The target is a HicB family protein from a Verrucomicrobiaceae bacterium, possibly a single domain of it: MVMKTYILIIEGDAVSGYSAYFPDVLGCVTAGDSLDEIRRLAAEALALHLEGDTAPPARSLAEILADPEVASDLDGSELYVPVAYDAEQFAAA

The starting binder is a nanobody (VHH) of 125 residues: QVQLVESGGGSVQAGGSLRLSCAASGYTDSIKWMGWFRQAPGKEREGVAALYTRSGRAYYADSVKGRFTVSLDNAKNTVYLQMNSLKPEDTALYYCAANELYALIIWGSSTWDYWGQGTQVTVSA

Modelled complex:
């Protein structure tokens, strides 16, 4: 079992709805109507995105917030949630 | 079932602007994501922009960030792509796409449920 932890950046609120993306897994997004729902669906999106592929490097929250390309998109209202990924789950098929 | 119809394509000189529209009809209440892809001759279809329909939060490919804006008019079920500062490399057939699932690989065209027929954008030097 090789666990990687990707930081999920969550935007929005319960009224407008939530959406989220992984800065280290480009194109992997999810949406949801509650924080519990979006966390669960983000794990599904991550697994779907990485199925059969090499998992990209996972940065810490501090490293992500230090990246100016990520920081330029942030307005301070975001939530940051660690999402664990088992990098070997598809290799054992 | 959802149908998507693009419009607004055309020819412009580099530095110009165009606004694409994509009208959605049918069972549109189930649509979670709308977005734009493009395909230049001899190249793979690539994602351009995507938007979560409830919040309007948009995500952009790096090549268009700062120049293109995707937006949604929920009352008309219409997504727009405002394209500014156009370059010859933006020349392509532009497709509207829509998706019913919350979880999505935005830039992977195979994961999108519905597609329009495309509208041509040509940017001359």
């Amino acid at each position: 079992m090789v666990m990687k932890t990707y930081i999920l950046i969550i935007e929005g609120d319960a009224v407008s709805g939530y959406s989220a993306y992984f800065p280290d897994v480009l194109g992997c997004v999810t949406a949801g109507d509650s924080l519990d729902e979006i966390r669960r669906l983000a794990a599904e999106a991550l697994a779907l995105h990485l199925e059969g592929d090499t998992a990209p490097p996972a940065r810490s929250l501090a490293e992500i917030l230090a990246d100016p390309e990520v920081a330029s998109d942030l307005d301070g209202s975001e939530l940051y949630v660690p999402v664990a990924y088992d990098a070997e789950q598809f290799a054992a098929a | 079932q959802v149908q998507l119809v693009e419009s607004g394509g055309g020819s412009v000189q580099a530095g110009g602007s165009l606004r694409l529209s994509c009208a959605a009809s049918g069972y549109t209440d189930s649509i979670k994501w709308m977005g734009w892809f493009r395909q230049a001759p001899g190249k793979e279809r690539e994602g351009v922009a995507a938007l979560y329909t409830r919040s309007g939060r948009a995500y952009y490919a790096d090549s268009v960030k700062g120049r293109f804006t995707v937006s949604l008019d929920n009352a008309k079920n219409t997504v727009y792509l405002q394209m500014n500062s156009l370059k010859p490399e933006d020349t392509a057939l532009y497709y509207c796409a829509a998706n019913e699932l919350y979880a999505l690989i935005i830039w992977g065209s195979s994961t999108w449920d519905y597609w329009g027929q495309g509208t041509q954008v040509t940017v001359s030097a």

Residues are numbered sequentially along each chain, without an antibody numbering scheme. All structures and effects on binding described here are computed predictions, not laboratory measurements.

The site spans target strands around S19 and V29, their adjoining loops, and a helix bearing L41 and H49. The binder's CDR2 loop faces the acidic target residues E11 and D33. Its CDR3 loop runs alongside the target, with residues 102, 104 and 106 forming backbone hydrogen bonds to target A31, V29 and G27, respectively.

## Candidate 1

S55R replaces a CDR2 serine that only grazes target S16, G17 and S19. The substitution is expected to enhance affinity, and this becomes the best design so far.

The arginine lies against target E11, G12 and S16 through Y18, and hydrogen-bonds to target S19. Its long reach probably fills space that serine leaves open, outweighing the loss of a few contacts elsewhere, including the hydrogen bond from binder Y59 to target S19.

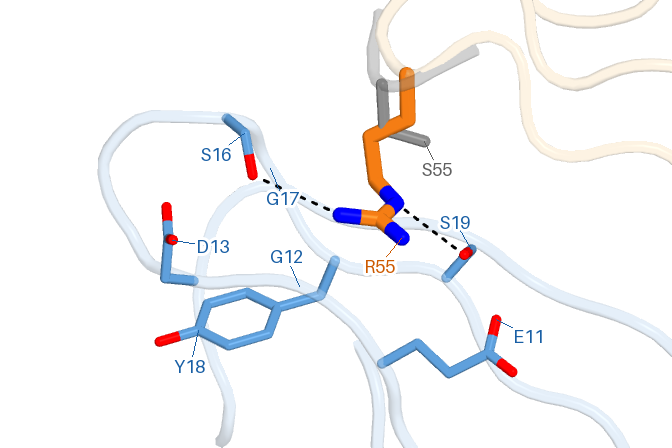
S55R is shown near target E11, G17 and S19, with the old side chain gray, the new one orange and target residues blue. Here and below, any dashes link polar atoms that lie close in one sampled model; only those that persist from model to model count as bonds in the text.

## Candidate 2

In R57W+Y102G+L104Q+W107T, binder R57 starts out in a salt bridge with target E11, and Y102 covers target A31, G32, E37 and L41 while hydrogen-bonding to D33. Binder L104 pairs with the backbone of target V29, and W107 rests on target G27.

The candidate is far inferior by the score and is dropped. No reliable binding geometry emerges, plausibly because a charge pair and two aromatic surfaces disappear together.

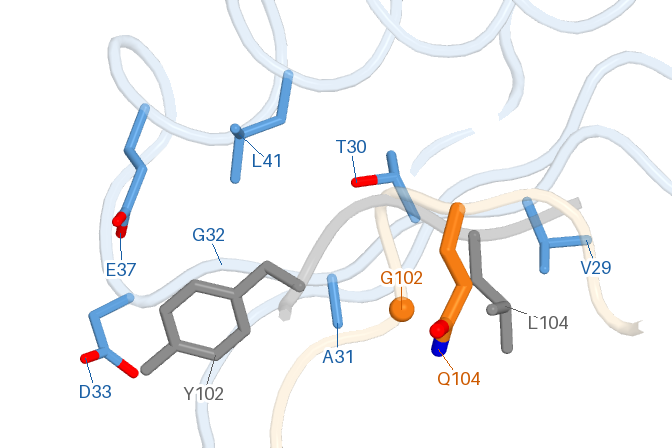
Y102G and L104Q are shown beside target V29, A31, D33 and L41.

## Candidate 3

Y52I+R55G+L104F+I105F alters both loops. Binder Y52 touches target S19 and A31, R55 spans target E11 to S19, L104 pairs with target V29, and I105 meets target C28 and H49.

These substitutions are predicted to diminish binding sharply and are discarded. The binder's placement becomes uncertain. Glycine cannot supply the arginine's contacts, although any of the other changes may also contribute.

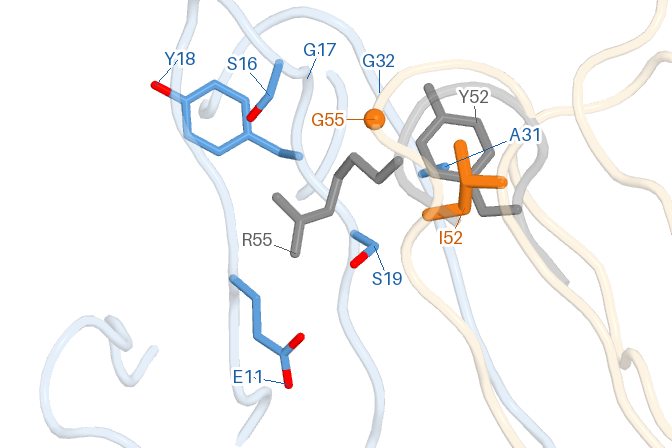
R55G and Y52I are shown near target E11, S19 and A31.

## Candidate 4

R54S+A103W+W107M replaces binder R54, which forms a salt bridge with target D33 and hydrogen bonds to the backbone of target V15 and S16. It also changes A103, lightly touching target V29, T30, L41 and A45, and W107, over target G27.

The set is expected to hurt considerably and is not kept. Without a dependable model the cause is open, but tryptophan may be too large for the space between the target's strand and helix.

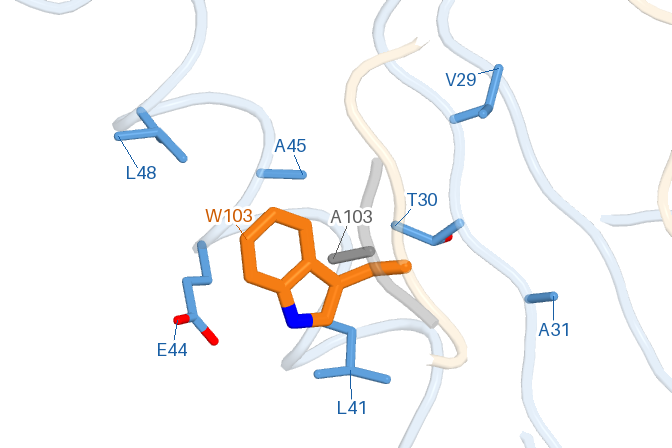
A103W is shown among target V29, T30, L41 and A45.

## Candidate 5

R55I+Y102W+W107Y changes the binder arginine bonded to target S19, the tyrosine against target A31 and L41, and the tryptophan on target G27.

A large reduction in affinity is expected, so the best design so far stands. The complex is poorly defined. Both CDR3 positions stay aromatic, but isoleucine lacks arginine's length and hydrogen-bond donors, which is one possible explanation.

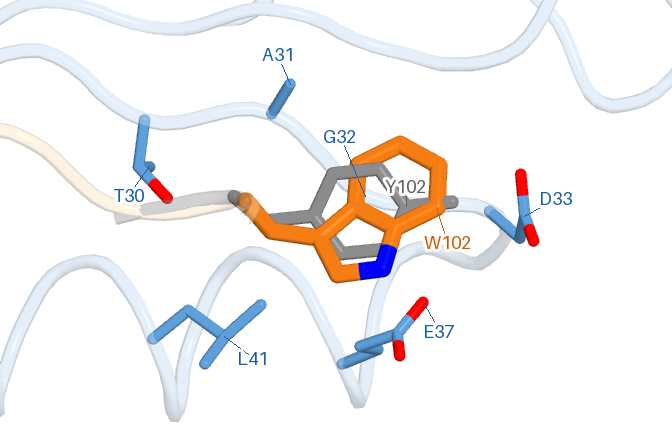
Y102W is shown beside target A31, D33, E37 and L41.

## Candidate 6

R54K+Y102L+I105Q changes the binder's partner for target D33, its tyrosine against target A31 and L41, and its isoleucine against target C28 and H49. The combination is predicted to boost binding and is carried forward.

Binder K54 keeps the salt bridge, though not the backbone hydrogen bonds. L102 retains the backbone bond to target A31 and the nonpolar contacts with A31 and L41. Q105 adds hydrogen bonds to target H49 and the L26 backbone. These new bonds may help, but the three substitutions cannot be credited separately.

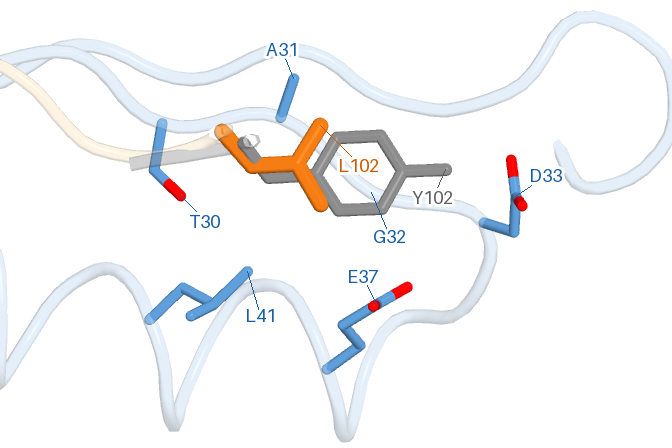
Y102L is shown beside target A31, D33 and L41.

## Candidate 7

Y52F+R55E+R57S+L102I affects binder Y52, on target S19 and A31, both arginines next to target E11, and L102, on target A31 and L41.

By the score this candidate is greatly inferior, and it is set aside. It has no trustworthy docked position. Electrostatics offers a likely reason, since two positive charges vanish and a negative one arrives beside a target glutamate.

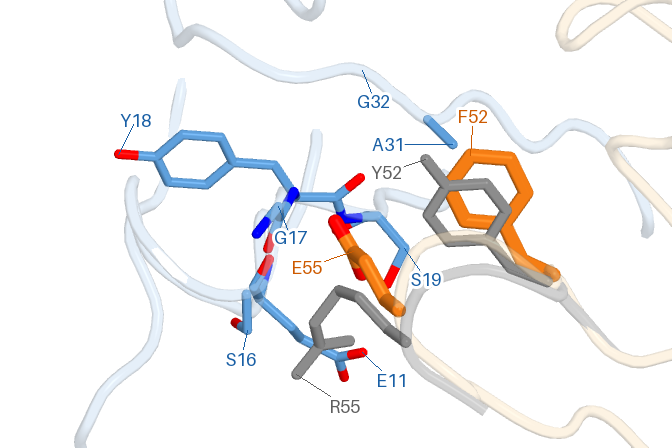
R55E and Y52F, laid onto the earlier design's pose, are shown near target E11, S19 and A31.

## Candidate 8

N99S+L104M+T111G lies wholly in CDR3. Binder N99 and T111 make no consistent target contact, while L104 touches target V29 and pairs with its backbone. The substitutions are expected to help, and all three enter the best design so far.

Binder M104 preserves the backbone bond but loses the packing, and S99 and G111 still have no steady partner. The contacts do not explain the gain.

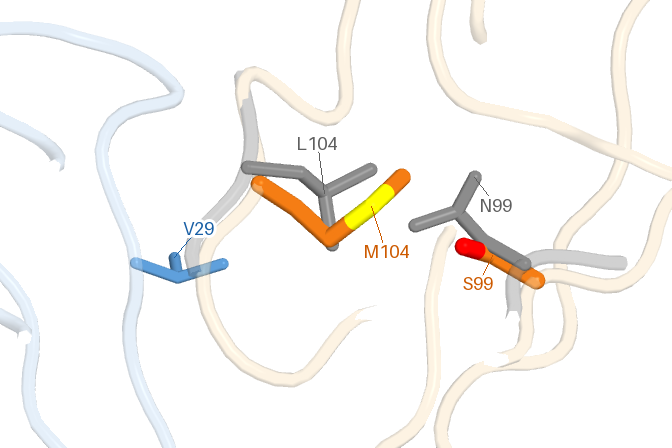
L104M and N99S are shown with target V29.

## Candidate 9

R55S+L102G+M104W+W107F replaces binder R55, which now also forms a salt bridge with target E11 and a hydrogen bond to the G17 backbone. The other three residues meet target A31 and L41, V29, and G27, respectively.

Predicted binding diminishes steeply, and the candidate is rejected. No convincing complex forms, perhaps because shortening residues 55 and 102 weakens both loops' hold at once.

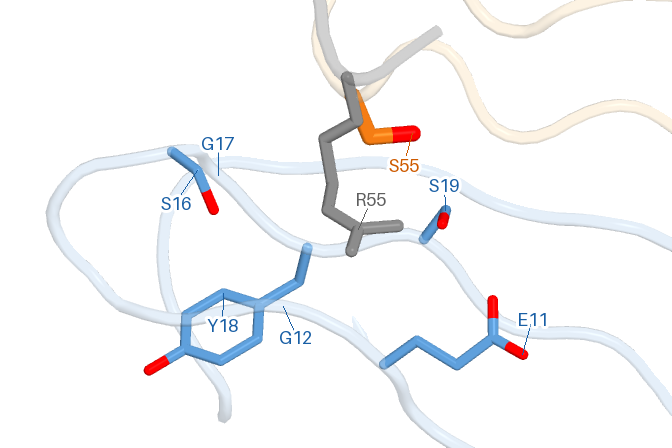
R55S, laid onto the earlier design's pose, is shown near target E11, G17 and S19.

## Candidate 10

K54R+R55S+L102M restores the starting CDR2 and changes the leucine on target A31 and L41. Before the change, binder K54 pairs with target D33, and R55 bonds to target E11, G17 and S19. This is expected to reduce affinity and is not adopted.

Binder R54 keeps the salt bridge and gains backbone bonds to target A14 and V15, while Y59 regains target S19. However, S55 touches only target S16, and M102 trades target L41 for G32. As candidate 1 suggests, losing R55 probably accounts for part of the decline.

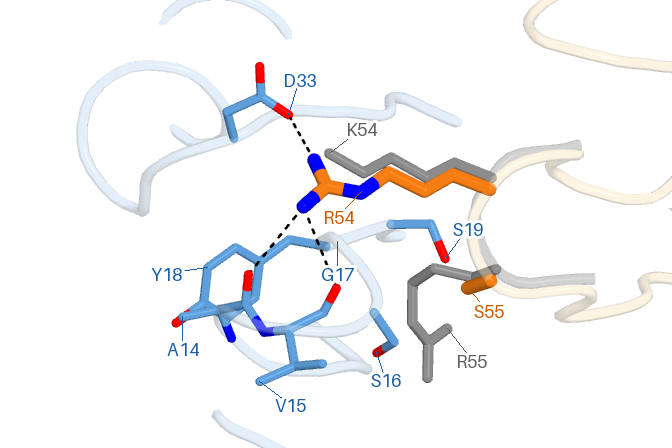
R55S and K54R are shown near target V15, S16, S19 and D33.

## Candidate 11

K54H+R55H+M104S replaces binder residues that form salt bridges with target D33 and E11, along with the methionine paired to target V29.

The changes are expected to hurt badly and are left behind. The binding mode is unresolved. Histidine is shorter than either basic residue and mostly uncharged at neutral pH, so it probably sustains neither bridge.

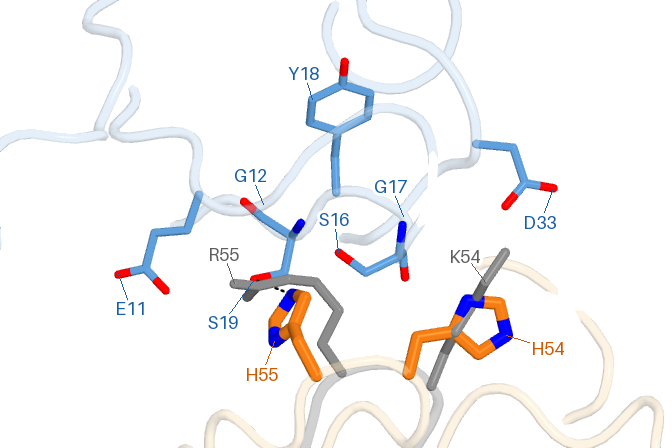
R55H and K54H are shown near target E11, S19 and D33.

## Candidate 12

In Y59F+Q105Y+I106A+W107F, binder Y59 initially rests on target Y21 and V29, and Q105 hydrogen-bonds to target L26 and H49. Binder I106 touches target G27 and V29, and W107 covers target G27. The candidate is superior by the score and becomes the best design so far.

Binder F59 keeps both contacts without a hydroxyl. Y105 lies against target G27 and H49 without glutamine's hydrogen bonds, A106 retains just the backbone bond to target G27, and F107 also reaches target L26. Binder W33 and A103 gain contact with target T30. A better overall fit may be responsible, though no substitution is isolated.

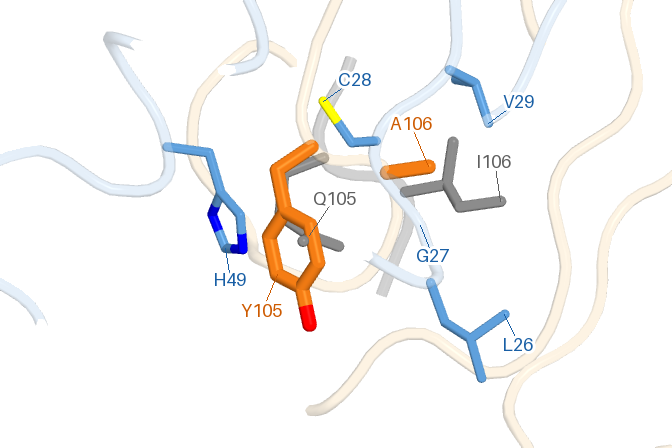
Q105Y and I106A are shown beside target G27, V29 and H49.

## Candidate 13

Y52N+R57Y+Y105A changes the binder tyrosine on target A31, an arginine paired with target E11, and the tyrosine on target G27 and H49.

Affinity is expected to fall greatly, and none of the changes is retained. The model cannot place the binder with confidence, which may reflect the combined loss of a salt bridge and two packing surfaces.

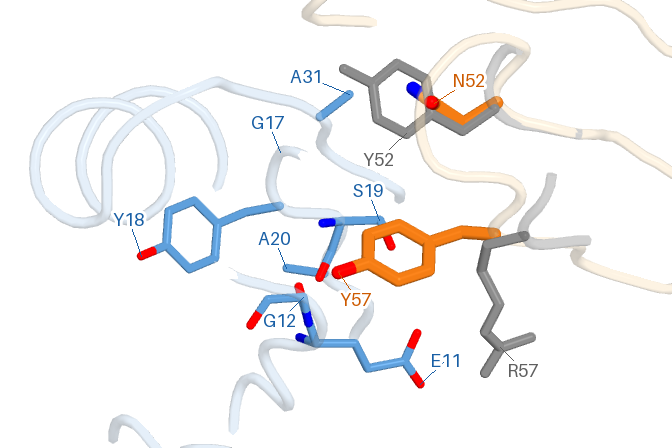
R57Y and Y52N, laid onto the earlier design's pose, are shown near target E11, S19 and A31.

## Candidate 14

L102F+Y105F+F107S alters binder contacts with target A31 and L41, G27 and H49, and L26 and G27, respectively. The result is far inferior by the score and is discarded.

Binder F102 contacts target L41, E44 and A45 but loses the backbone bond to A31. F105 leaves target H49 and bonds to the G27 backbone, while S107 merely brushes target H49. CDR3 appears to have shifted, possibly because it gains bulk at one end and loses it at the other.

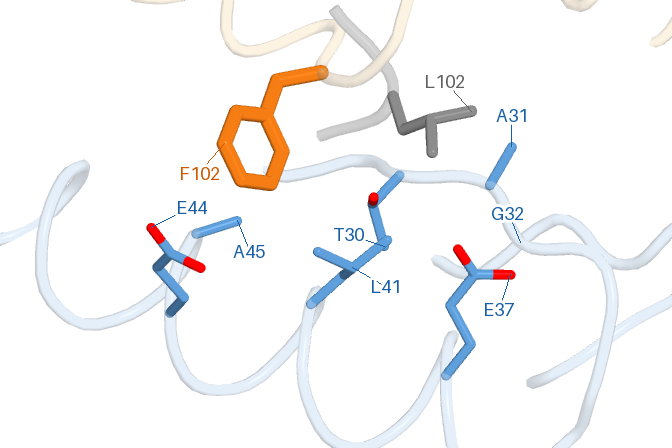
L102F is shown among target A31, L41, E44 and A45.

## Candidate 15

R55K+R57E+L102I+Y105A replaces both binder arginines paired with target E11, the leucine on target A31 and L41, and the tyrosine on target G27 and H49.

The combination is predicted to diminish binding severely and is dropped. No well-defined complex results. Binder E57 would probably repel target E11, so this candidate cannot show whether lysine alone would serve at 55.

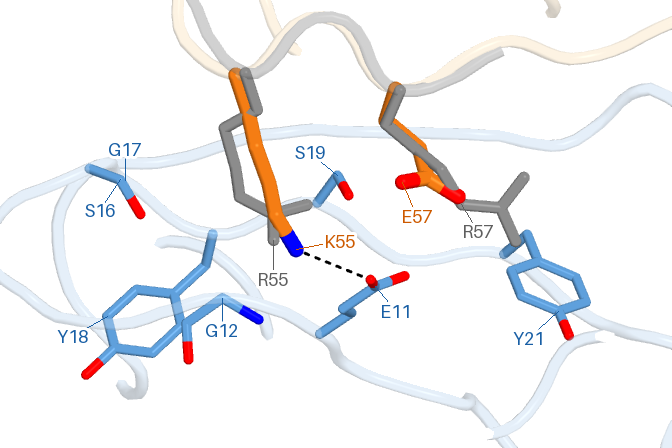
R55K and R57E are shown near target E11, S19 and Y21.

## Candidate 16

K54S+A103N+F107Y changes the binder lysine paired with target D33, the alanine against target T30 and L41, and the phenylalanine on target L26 and G27. It is expected to hurt substantially and is not kept.

Binder N103 adds hydrogen bonds to target T30 and the L41 backbone, and Y107 preserves the old contacts. However, S54 loses the salt bridge, and R55 loses its bond to target G17. The new hydrogen bonds probably cannot repay these losses and the cost of partly burying an amide.

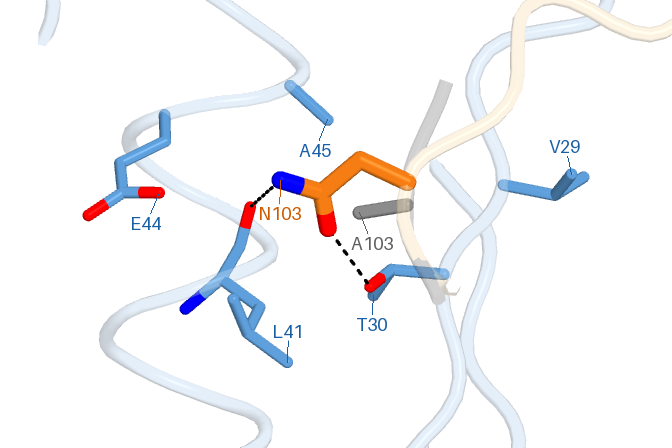
A103N is shown among target T30, L41 and A45.

## What the target favors

The best design overall is candidate 12, which is far superior to the start by the score and has a confidently modelled interface. It carries R54K+S55R+Y59F+N99S+Y102L+L104M+I105Y+I106A+W107F+T111G.

Its sequence is: QVQLVESGGGSVQAGGSLRLSCAASGYTDSIKWMGWFRQAPGKEREGVAALYTKRGRAFYADSVKGRFTVSLDNAKNTVYLQMNSLKPEDTALYYCAASELLAMYAFGSSGWDYWGQGTQVTVSA

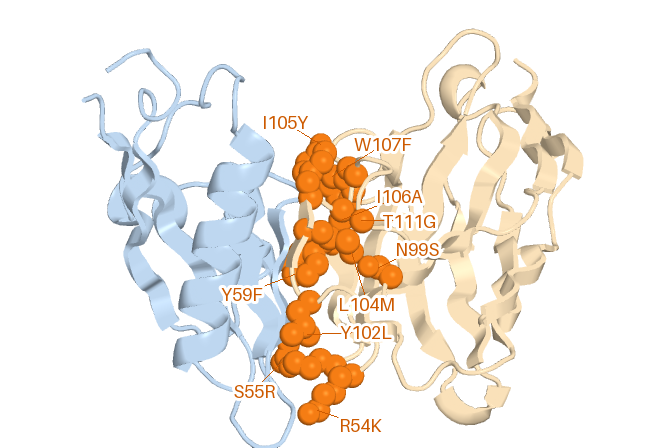
The final complex is shown with the target pale blue, the binder pale orange and side chains that differ from the start as orange spheres.

The predictions favor a positively charged CDR2, with lysine or arginine at binder position 54 for target D33, and arginines at 55 and 57 for target E11. Only R55 is supported by a single substitution, so the other preferences are inferred from combinations and contacts. Binder W33, Y52 and F59 provide aromatic packing on target Y21 and V29 through A31, and framework K65 pairs with target D73.

In CDR3, the predictions favor preserving the backbone bonds from binder positions 102, 104 and 106. Suitable side chains are leucine at 102 and a small alanine at 103 against target L41, methionine or leucine at 104, and alanine at 106. Tyrosine at 105 and phenylalanine at 107 cover target H49, G27 and L26.

The predictions disfavor combinations that remove CDR2's positive charges, place acids beside target E11, put glycine or added bulk at binder position 102, enlarge 103, or cut 105 or 107 down to a small side chain.